Designing a minibinder for a copper A binding domain

The target is a cytochrome oxidase subunit II copper A binding domain-containing protein from the FCB group.

Target sequence: MRSHIRFLLWGLILLGANGCPPALPPGPLRIQITGEEYTWQFRYPGPDGELQTDDDLTKPGEELHLPLGIEVEIELTSRDYIYTFALPHLDLHQVAVPDLTFALAFTPQTSGVFAFVGDQMCGFEHESLNGRVVVESPAAFVDWLAGP

Starting binder sequence: GLHESIRRFLEEIADGPSDPEEISEAFERFLEDLKEEAEENGIDPEYVEKYIESFKMMFEYLYEQNKNDPEILKKIFRSMIRQAQIFLEELLSQ

In silico complex, binder last:
């Protein structure tokens, strides 16, 4: 009788582990974008849901992934120069200024692949400041974030 | 030169609270000095005007968003001046 109870509890744990992907916390999802040396660094909150902590997830600045239908707050700053960061499909832009943080807030309404465009203020064009925005289901976003 | 003008502007606004209009006027004077320095050193006037317009547009954008916070405006102004100085020095070294 006691061994059957232990087996049932183990079965419930295994089903729970296989049944649900991790859910995103309620919004807003805060993403830090930092300009440095003509590139972007994207920093997502890790499992604790907070930026500027040891579990933050840093991604290369070539693709910005966003969850469809979840409010996003981009916190934009710089370590060196003044940059601009734009989401032309949303008609949104903001400035990255050293020692300051400015915000862009929006909720992605359409899945797909779009562009982000950057520039260094009054500088030459830098292709490394441009990239792609991937708006995908929350489940796909979580899978991407958990990857390399 | 422009280095002396930049130092003077930074010192002028560093020690006290400046109201937003004083900061804006200082930026306009800086842009005039920047334009004169670039032209005296033979930089193409069309390039100079393009860059002056970019600085104006950026400052106006940041000013309108932050005009109720003089300490933030002073930080924006310092950053913009440093960017303009770096850019001009890069152009002159070509």
């Amino acid at each position: 009788m006691r061994s059957h109870i232990r087996f049932l509890l183990w079965g419930l744990i295994l089903l729970g582990a296989n049944g649900c992907p991790p859910a995103l916390p309620p919004g807003p999802l805060r993403i830090q974008i930092t300009g440095e040396e003509y590139t972007w660094q994207f920093r997502y909150p890790g499992p604790d849901g907070e930026l500027q902590t040891d579990d933050d997830l840093t991604k290369p600045g070539e693709e910005l992934h966003l969850p469809l239908g979840i409010e996003v707050e981009i916190e934009l700053t710089s370590r060196d120069y003044i940059y601009t960061f734009a989401l032309p499909h949303l008609d949104l832009h903001q400035v990255a200024v050293p020692d300051l943080t400015f915000a862009l807030a929006f909720t992605p309404q359409t899945s797909g692949v779009f562009a982000f465009v950057g520039d260094q203020m009054c500088g030459f064009e830098h292709e490394s400041l441009n990239g792609r925005v991937v708006v995908e289901s929350p489940a796909a976003f979580v899978d991407w974030l958990a990857g390399p | 030169g422009l280095h002396e003008s930049i130092r003077r502007f930074l010192e002028e606004i560093a020690d006290g609270p400046s109201d937003p209009e004083e900061i804006s006027e200082a930026f306009e004077r800086f842009l005039e000095d920047l334009k004169e320095e670039a032209e005296e050193n033979g930089i193409d006037p069309e390039y100079v005007e393009k860059y002056i317009e970019s600085f104006k547009m950026m400052f106006e954008y940041l000013y309108e968003q932050n005009k109720n916070d003089p300490e933030i405006l002073k930080k924006i102004f310092r950053s913009m001046i440093r960017q303009a100085q770096i850019f001009l020095e890069e152009l002159l070294s070509q």

Every structure and every effect on binding described here is predicted by computation rather than measured.

Q: What does M58I, in the binder's third helix, do to the starting design?

A: Predicted affinity rises, and this candidate becomes the baseline. Met58 lies against the target's Val95 and Met121, and Ile58 keeps both while adding Thr84. A branched, less flexible hydrophobic side chain may fit this patch more snugly. Elsewhere, binder Ile72 gains target Phe102, while binder Ile76 loses target Leu100.

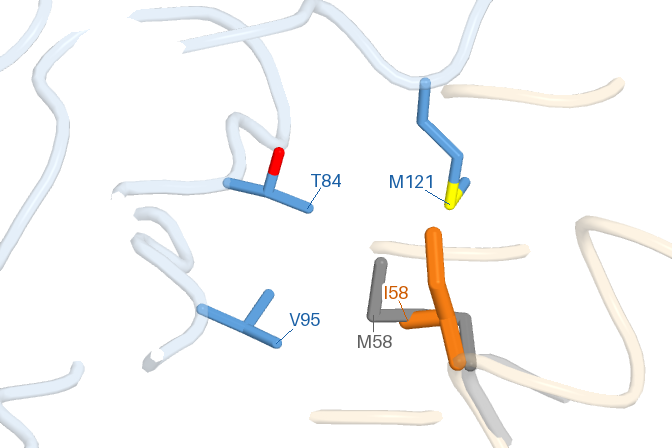
M58I beside Thr84, Val95 and Met121, with the old side chain gray, the new one orange and the target's residues blue. In every panel, a dashed line is a polar contact in that particular model; the description keeps to bonds found in a majority of the models.

Q: How does the baseline respond to L62Q in helix 3 together with I72Q in helix 4?

A: Predicted affinity falls sharply, so neither substitution is kept. Leu62 rests on target Val95 and Phe102, and Ile72 also meets Phe102. With the glutamines, the binder cannot be placed reliably on the target. Polar amides probably suit this greasy surface poorly, though either substitution could be responsible.

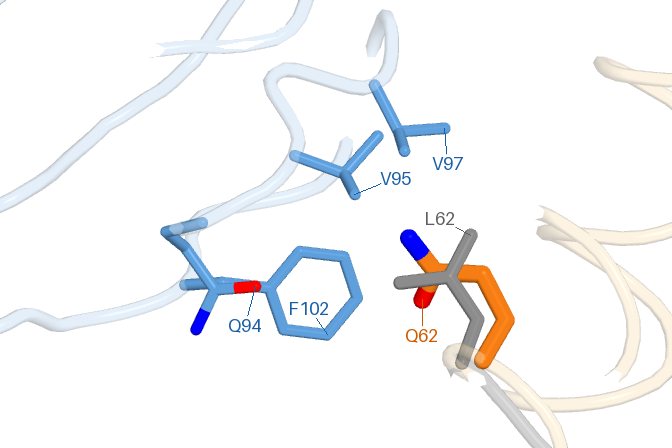
L62Q, laid onto the earlier design's pose, near target Gln94, Val95, Val97 and Phe102.

Q: What follows from M80N in helix 4?

A: There is a large fall in predicted affinity, and the baseline stands. Met80 only grazes target Ile82 and Met121, yet the Asn80 candidate has no dependable bound arrangement. A short polar residue may leave a hydrophobic space unfilled or unsettle the binder's own packing.

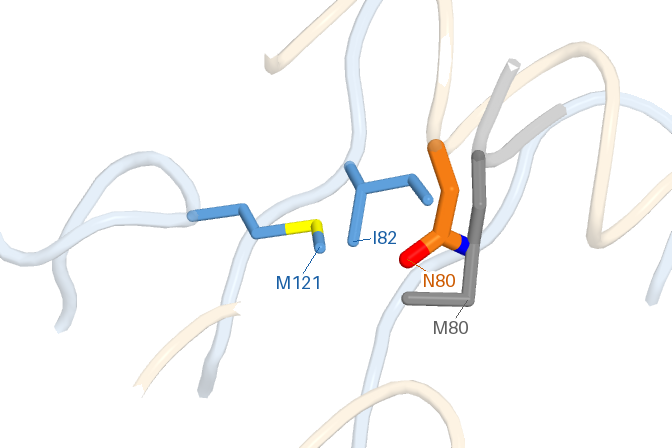
M80N with target Ile82 and Met121.

Q: How do F55Y and L62F, both in helix 3, fare together?

A: Predicted affinity falls steeply, and the pair is dropped. In the baseline, Phe55 contacts target Met121, and Leu62 contacts target Val95 and Phe102. The candidate's placement is too uncertain to assign new contacts. A buried hydroxyl at 55 or a crowded ring at 62 could each account for the loss.

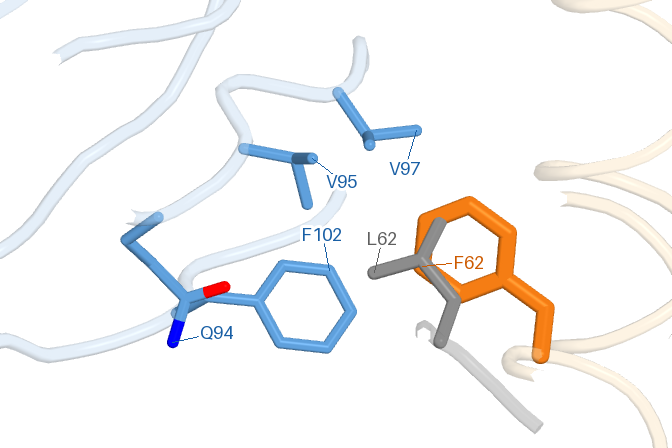
L62F among target Gln94, Val95, Val97 and Phe102.

Q: What is the effect of S79F with R82Y in helix 4?

A: Predicted affinity falls, leaving the baseline in place. Ser79 brushes target Ile82, Val97 and Pro98, whereas Phe79 presses against Ile82, Pro98 and Asp99. Binder position 82 has no lasting target contact as either residue. Binder Phe55 and Phe87 gain target Cys122 and binder Ile76 regains target Leu100, but binder Ile72 loses target Phe102. The contacts do not readily explain the fall: touching more of the target need not help.

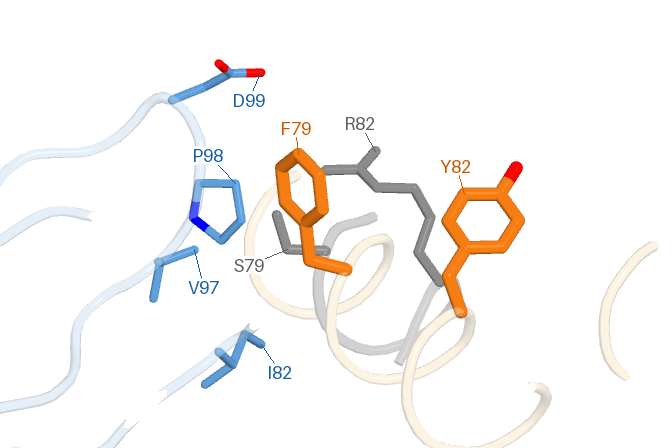
S79F and R82Y with target Ile82, Val97, Pro98 and Asp99.

Q: What happens with Y61F in helix 3?

A: Predicted affinity rises, and Y61F joins M58I in the baseline. Tyr61 lies along target His93, Gln94 and Val95, hydrogen bonding to the His93 backbone and to Gln94. Phe61 covers the same strand without those bonds. They may not have repaid the cost of stripping water from the hydroxyl, so the ring seems to be the useful part.

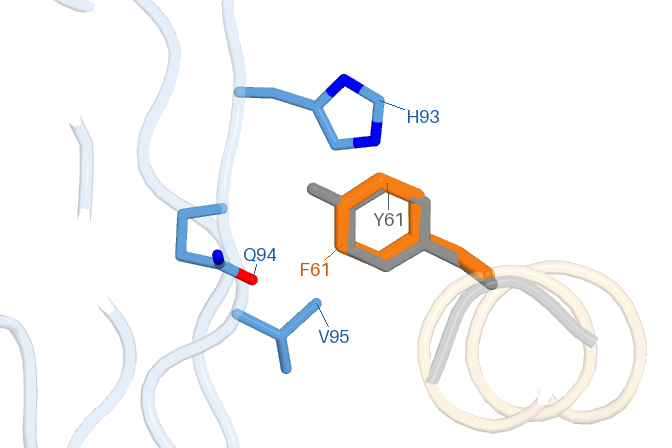
Y61F beside target His93, Gln94 and Val95.

Q: How does K50Y, in helix 3, compare with this baseline?

A: Predicted affinity is about the same, so Lys50 stays. The lysine has no persistent target partner, while Tyr50 reaches target Gly123. Meanwhile binder Ile72 loses target Leu100 and binder Ile86 loses target Tyr81, which may offset any gain.

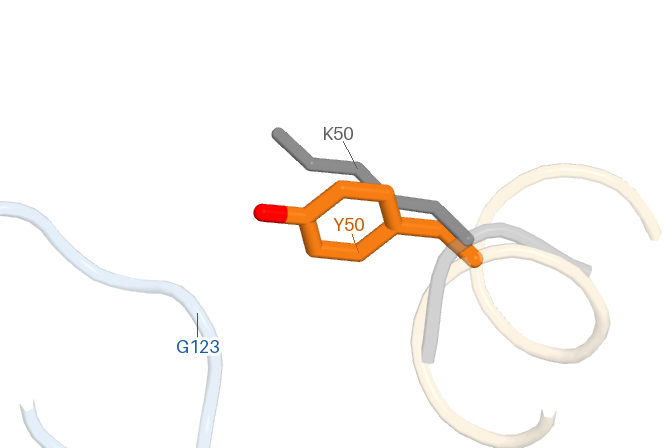
K50Y with target Gly123.

Q: What comes of pairing S54D in helix 3 with M80F in helix 4?

A: The pair brings a rise in predicted affinity, and both enter the baseline. Ser54 skims target Cys122 and Gly123, while Asp54 skims Met121. Met80 sits against target Ile82, and Phe80 engages both Ile82 and Met121. Binder Asn66 loses target Phe102, binder Ile72 loses target Leu100, and binder Gln83 loses a hydrogen bond to the backbone of target Asp80. Better hydrophobic filling at binder position 80 would fit both this result and M80N, but the aspartate's share cannot be separated out.

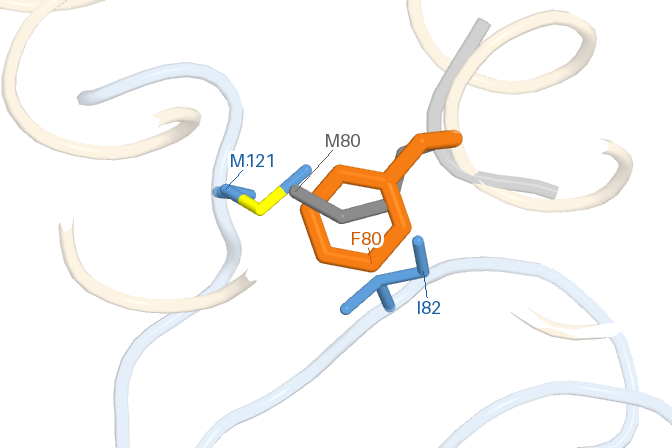
M80F with target Ile82 and Met121.

Q: Where do L62I in helix 3 and I76F in helix 4 take the design?

A: Predicted affinity falls far below that of the baseline, which is retained. Ile62 meets target Val95 and Phe102 just as Leu62 does. Ile76 contacts target Phe102, but Phe76 contacts Val97 instead. The ring may be too bulky, or isoleucine's branching may fit position 62 badly despite its unchanged partners.

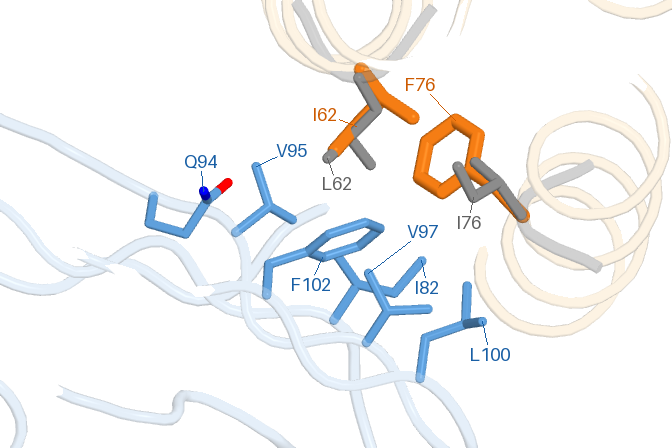
L62I and I76F with target residues including Val95, Val97 and Phe102.

Q: What does F55M do in helix 3?

A: It leaves predicted affinity essentially unchanged, and Phe55 remains. Both side chains lean on target Met121, which suggests that this contact needs a hydrophobic group but not necessarily a ring.

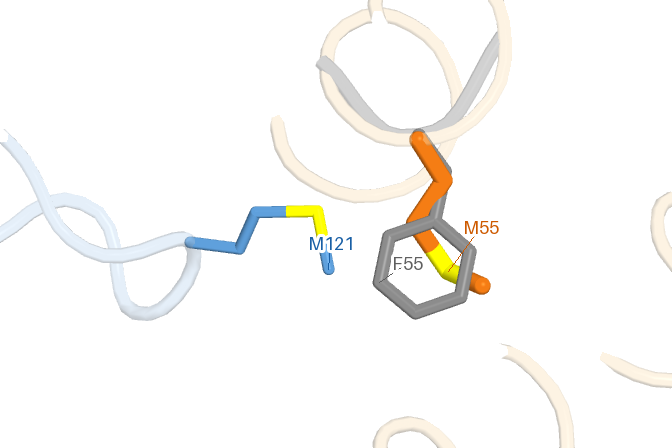
F55M beside target Met121.

Q: How does a candidate with Y51V in helix 3 and I76T in helix 4 perform?

A: Predicted affinity holds roughly level, and neither is adopted. Tyr51 covers target Met121 and Cys122, while Val51 keeps only Cys122. Ile76 rests on target Phe102, while Thr76 has only glancing contact with Leu100 and Phe102. Both positions appear to tolerate smaller side chains, at least in combination.

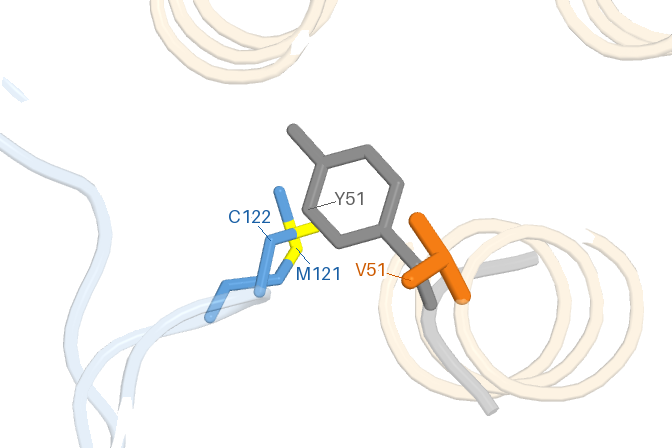
Y51V with target Met121 and Cys122.

Q: What does K50Y do now that the baseline includes Asp54 and Phe80?

A: Predicted affinity hardly moves, and the baseline stands. Here Lys50 lightly brushes target Gly123, while Tyr50 finds no stable partner. Binder Asp54 gains contact with target Cys122 and a hydrogen bond to its backbone, without evident benefit.

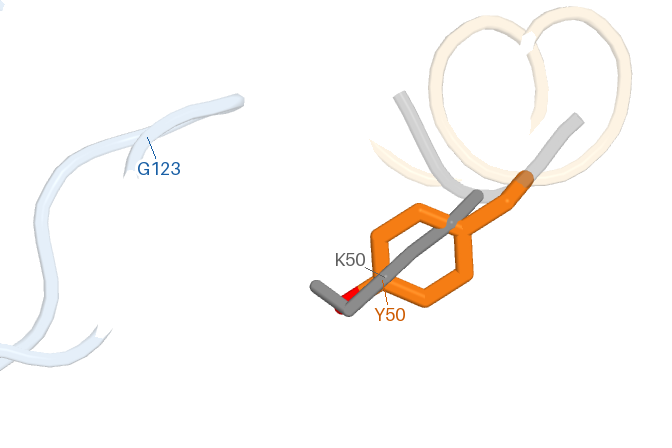
K50Y near target Gly123.

Q: What is the result of H3D in helix 1?

A: There is no clear change in predicted affinity, so His3 is kept. Neither residue holds a contact with the target, which probably explains why the added negative charge matters little.

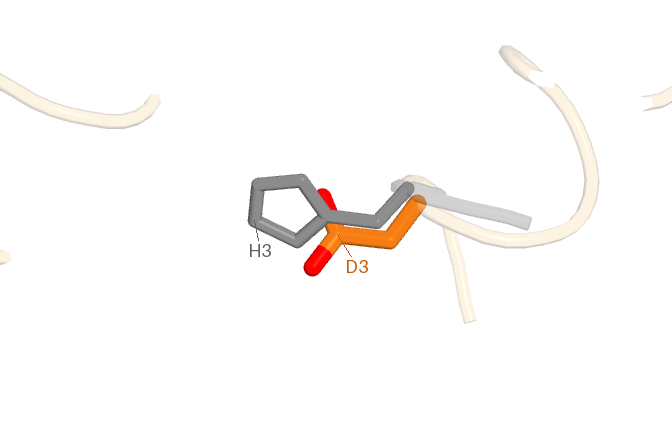
H3D, with no target residue close enough to draw.

Q: And S24K in helix 2, combined with K50Y?

A: Predicted affinity stays about where it was, and the pair is set aside. Position 24 makes no sustained target contact before or after, and Tyr50 gives up the lysine's faint contact with target Gly123. The hydrogen bond from binder Asp54 to the target's Cys122 backbone reappears, again to no apparent advantage.

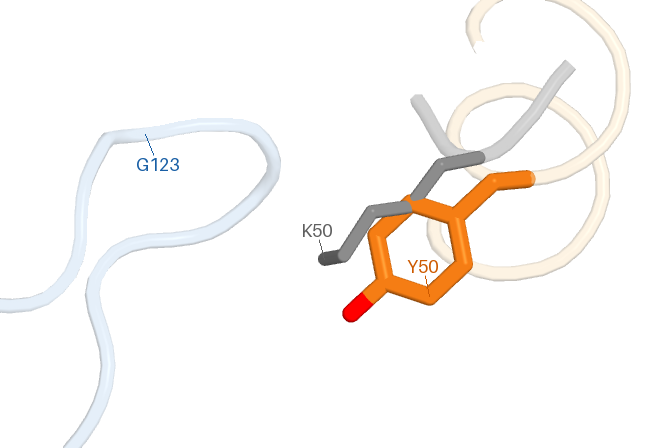
K50Y shown with target Gly123.

Q: How does E90F in helix 4 affect the design?

A: Predicted affinity is much the same, and Glu90 stays. The glutamate has no regular target partner, whereas Phe90 settles against target Phe124. Aromatic rings often pair favorably, but this pairing may be too peripheral to matter.

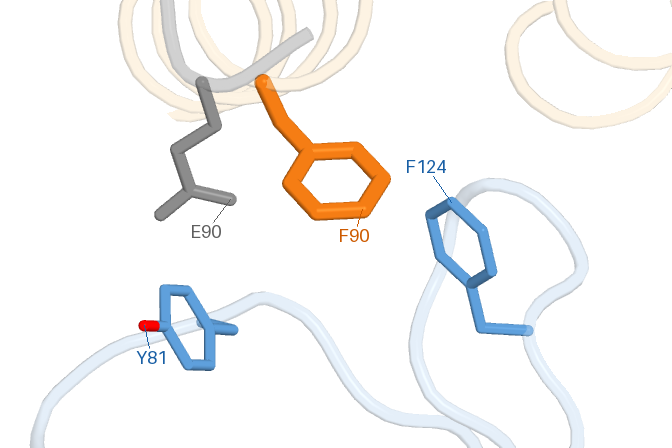
E90F with target Tyr81 and Phe124.

Q: What about I6M in helix 1?

A: Predicted affinity remains steady, and the substitution is not carried forward. Neither Ile6 nor Met6 consistently touches the target, and exchanging one hydrophobic residue for another plausibly leaves the fold intact.

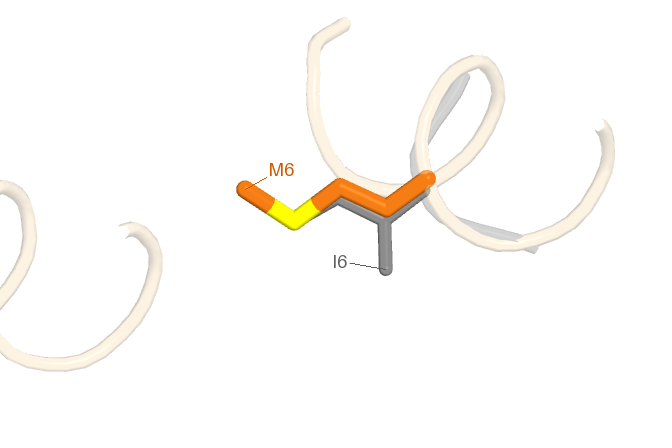
I6M, with no target residue near enough to be shown.

The best design overall carries S54D, M58I, Y61F and M80F. Its predicted affinity is far above that of the starting binder, and its interface is modelled with confidence.

Final sequence: GLHESIRRFLEEIADGPSDPEEISEAFERFLEDLKEEAEENGIDPEYVEKYIEDFKMIFEFLYEQNKNDPEILKKIFRSFIRQAQIFLEELLSQ

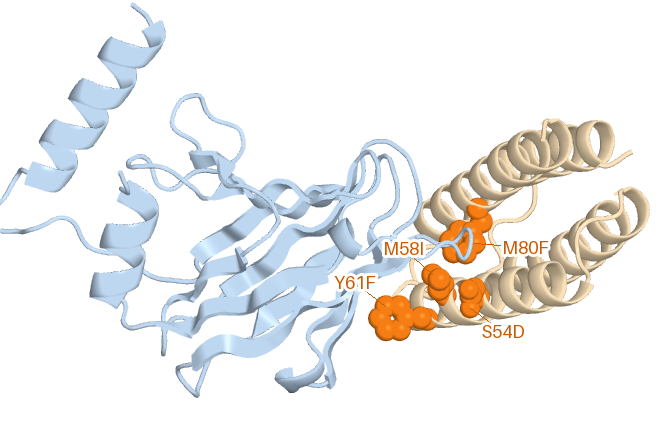
The final complex, with the target pale blue, the binder pale orange and the side chains that differ from the start as orange spheres.

For this target, the predictions favor a largely hydrophobic face on binder helices 3 and 4. Branched Ile58 spans target Thr84, Val95 and Met121, and at position 61 phenylalanine is preferred to tyrosine along the target strand from His93 to Val95. Position 80 appears to need a large nonpolar side chain facing target Ile82 and Met121, although Phe80 is tested only alongside Asp54. Position 55 accepts phenylalanine or methionine against target Met121, while Tyr51 and Ile76 can shrink together at little predicted cost.

Leu62 and Ile72 cover target Phe102 and are safest left alone: every candidate that replaces Leu62 loses much predicted affinity, though each also carries another substitution. Completing the modelled interface, but untested by substitution, binder Gln65 hydrogen bonds to target Gln94, binder Gln83 hydrogen bonds to the backbone of target Ile82, and binder Lys75 and Ile86 lie against target Leu100 and Tyr81, respectively.

The predictions argue against asparagine at 80, glutamines together at 62 and 72, and the bulkier pairs F55Y with L62F, L62I with I76F, and S79F with R82Y. They are indifferent to the substitutions tried at 3, 6, 24, 50 and 90, at or beyond the edge of the interface. What they favor is nonpolar side chains that fit closely around the target's Ile82, Val95, Phe102 and Met121.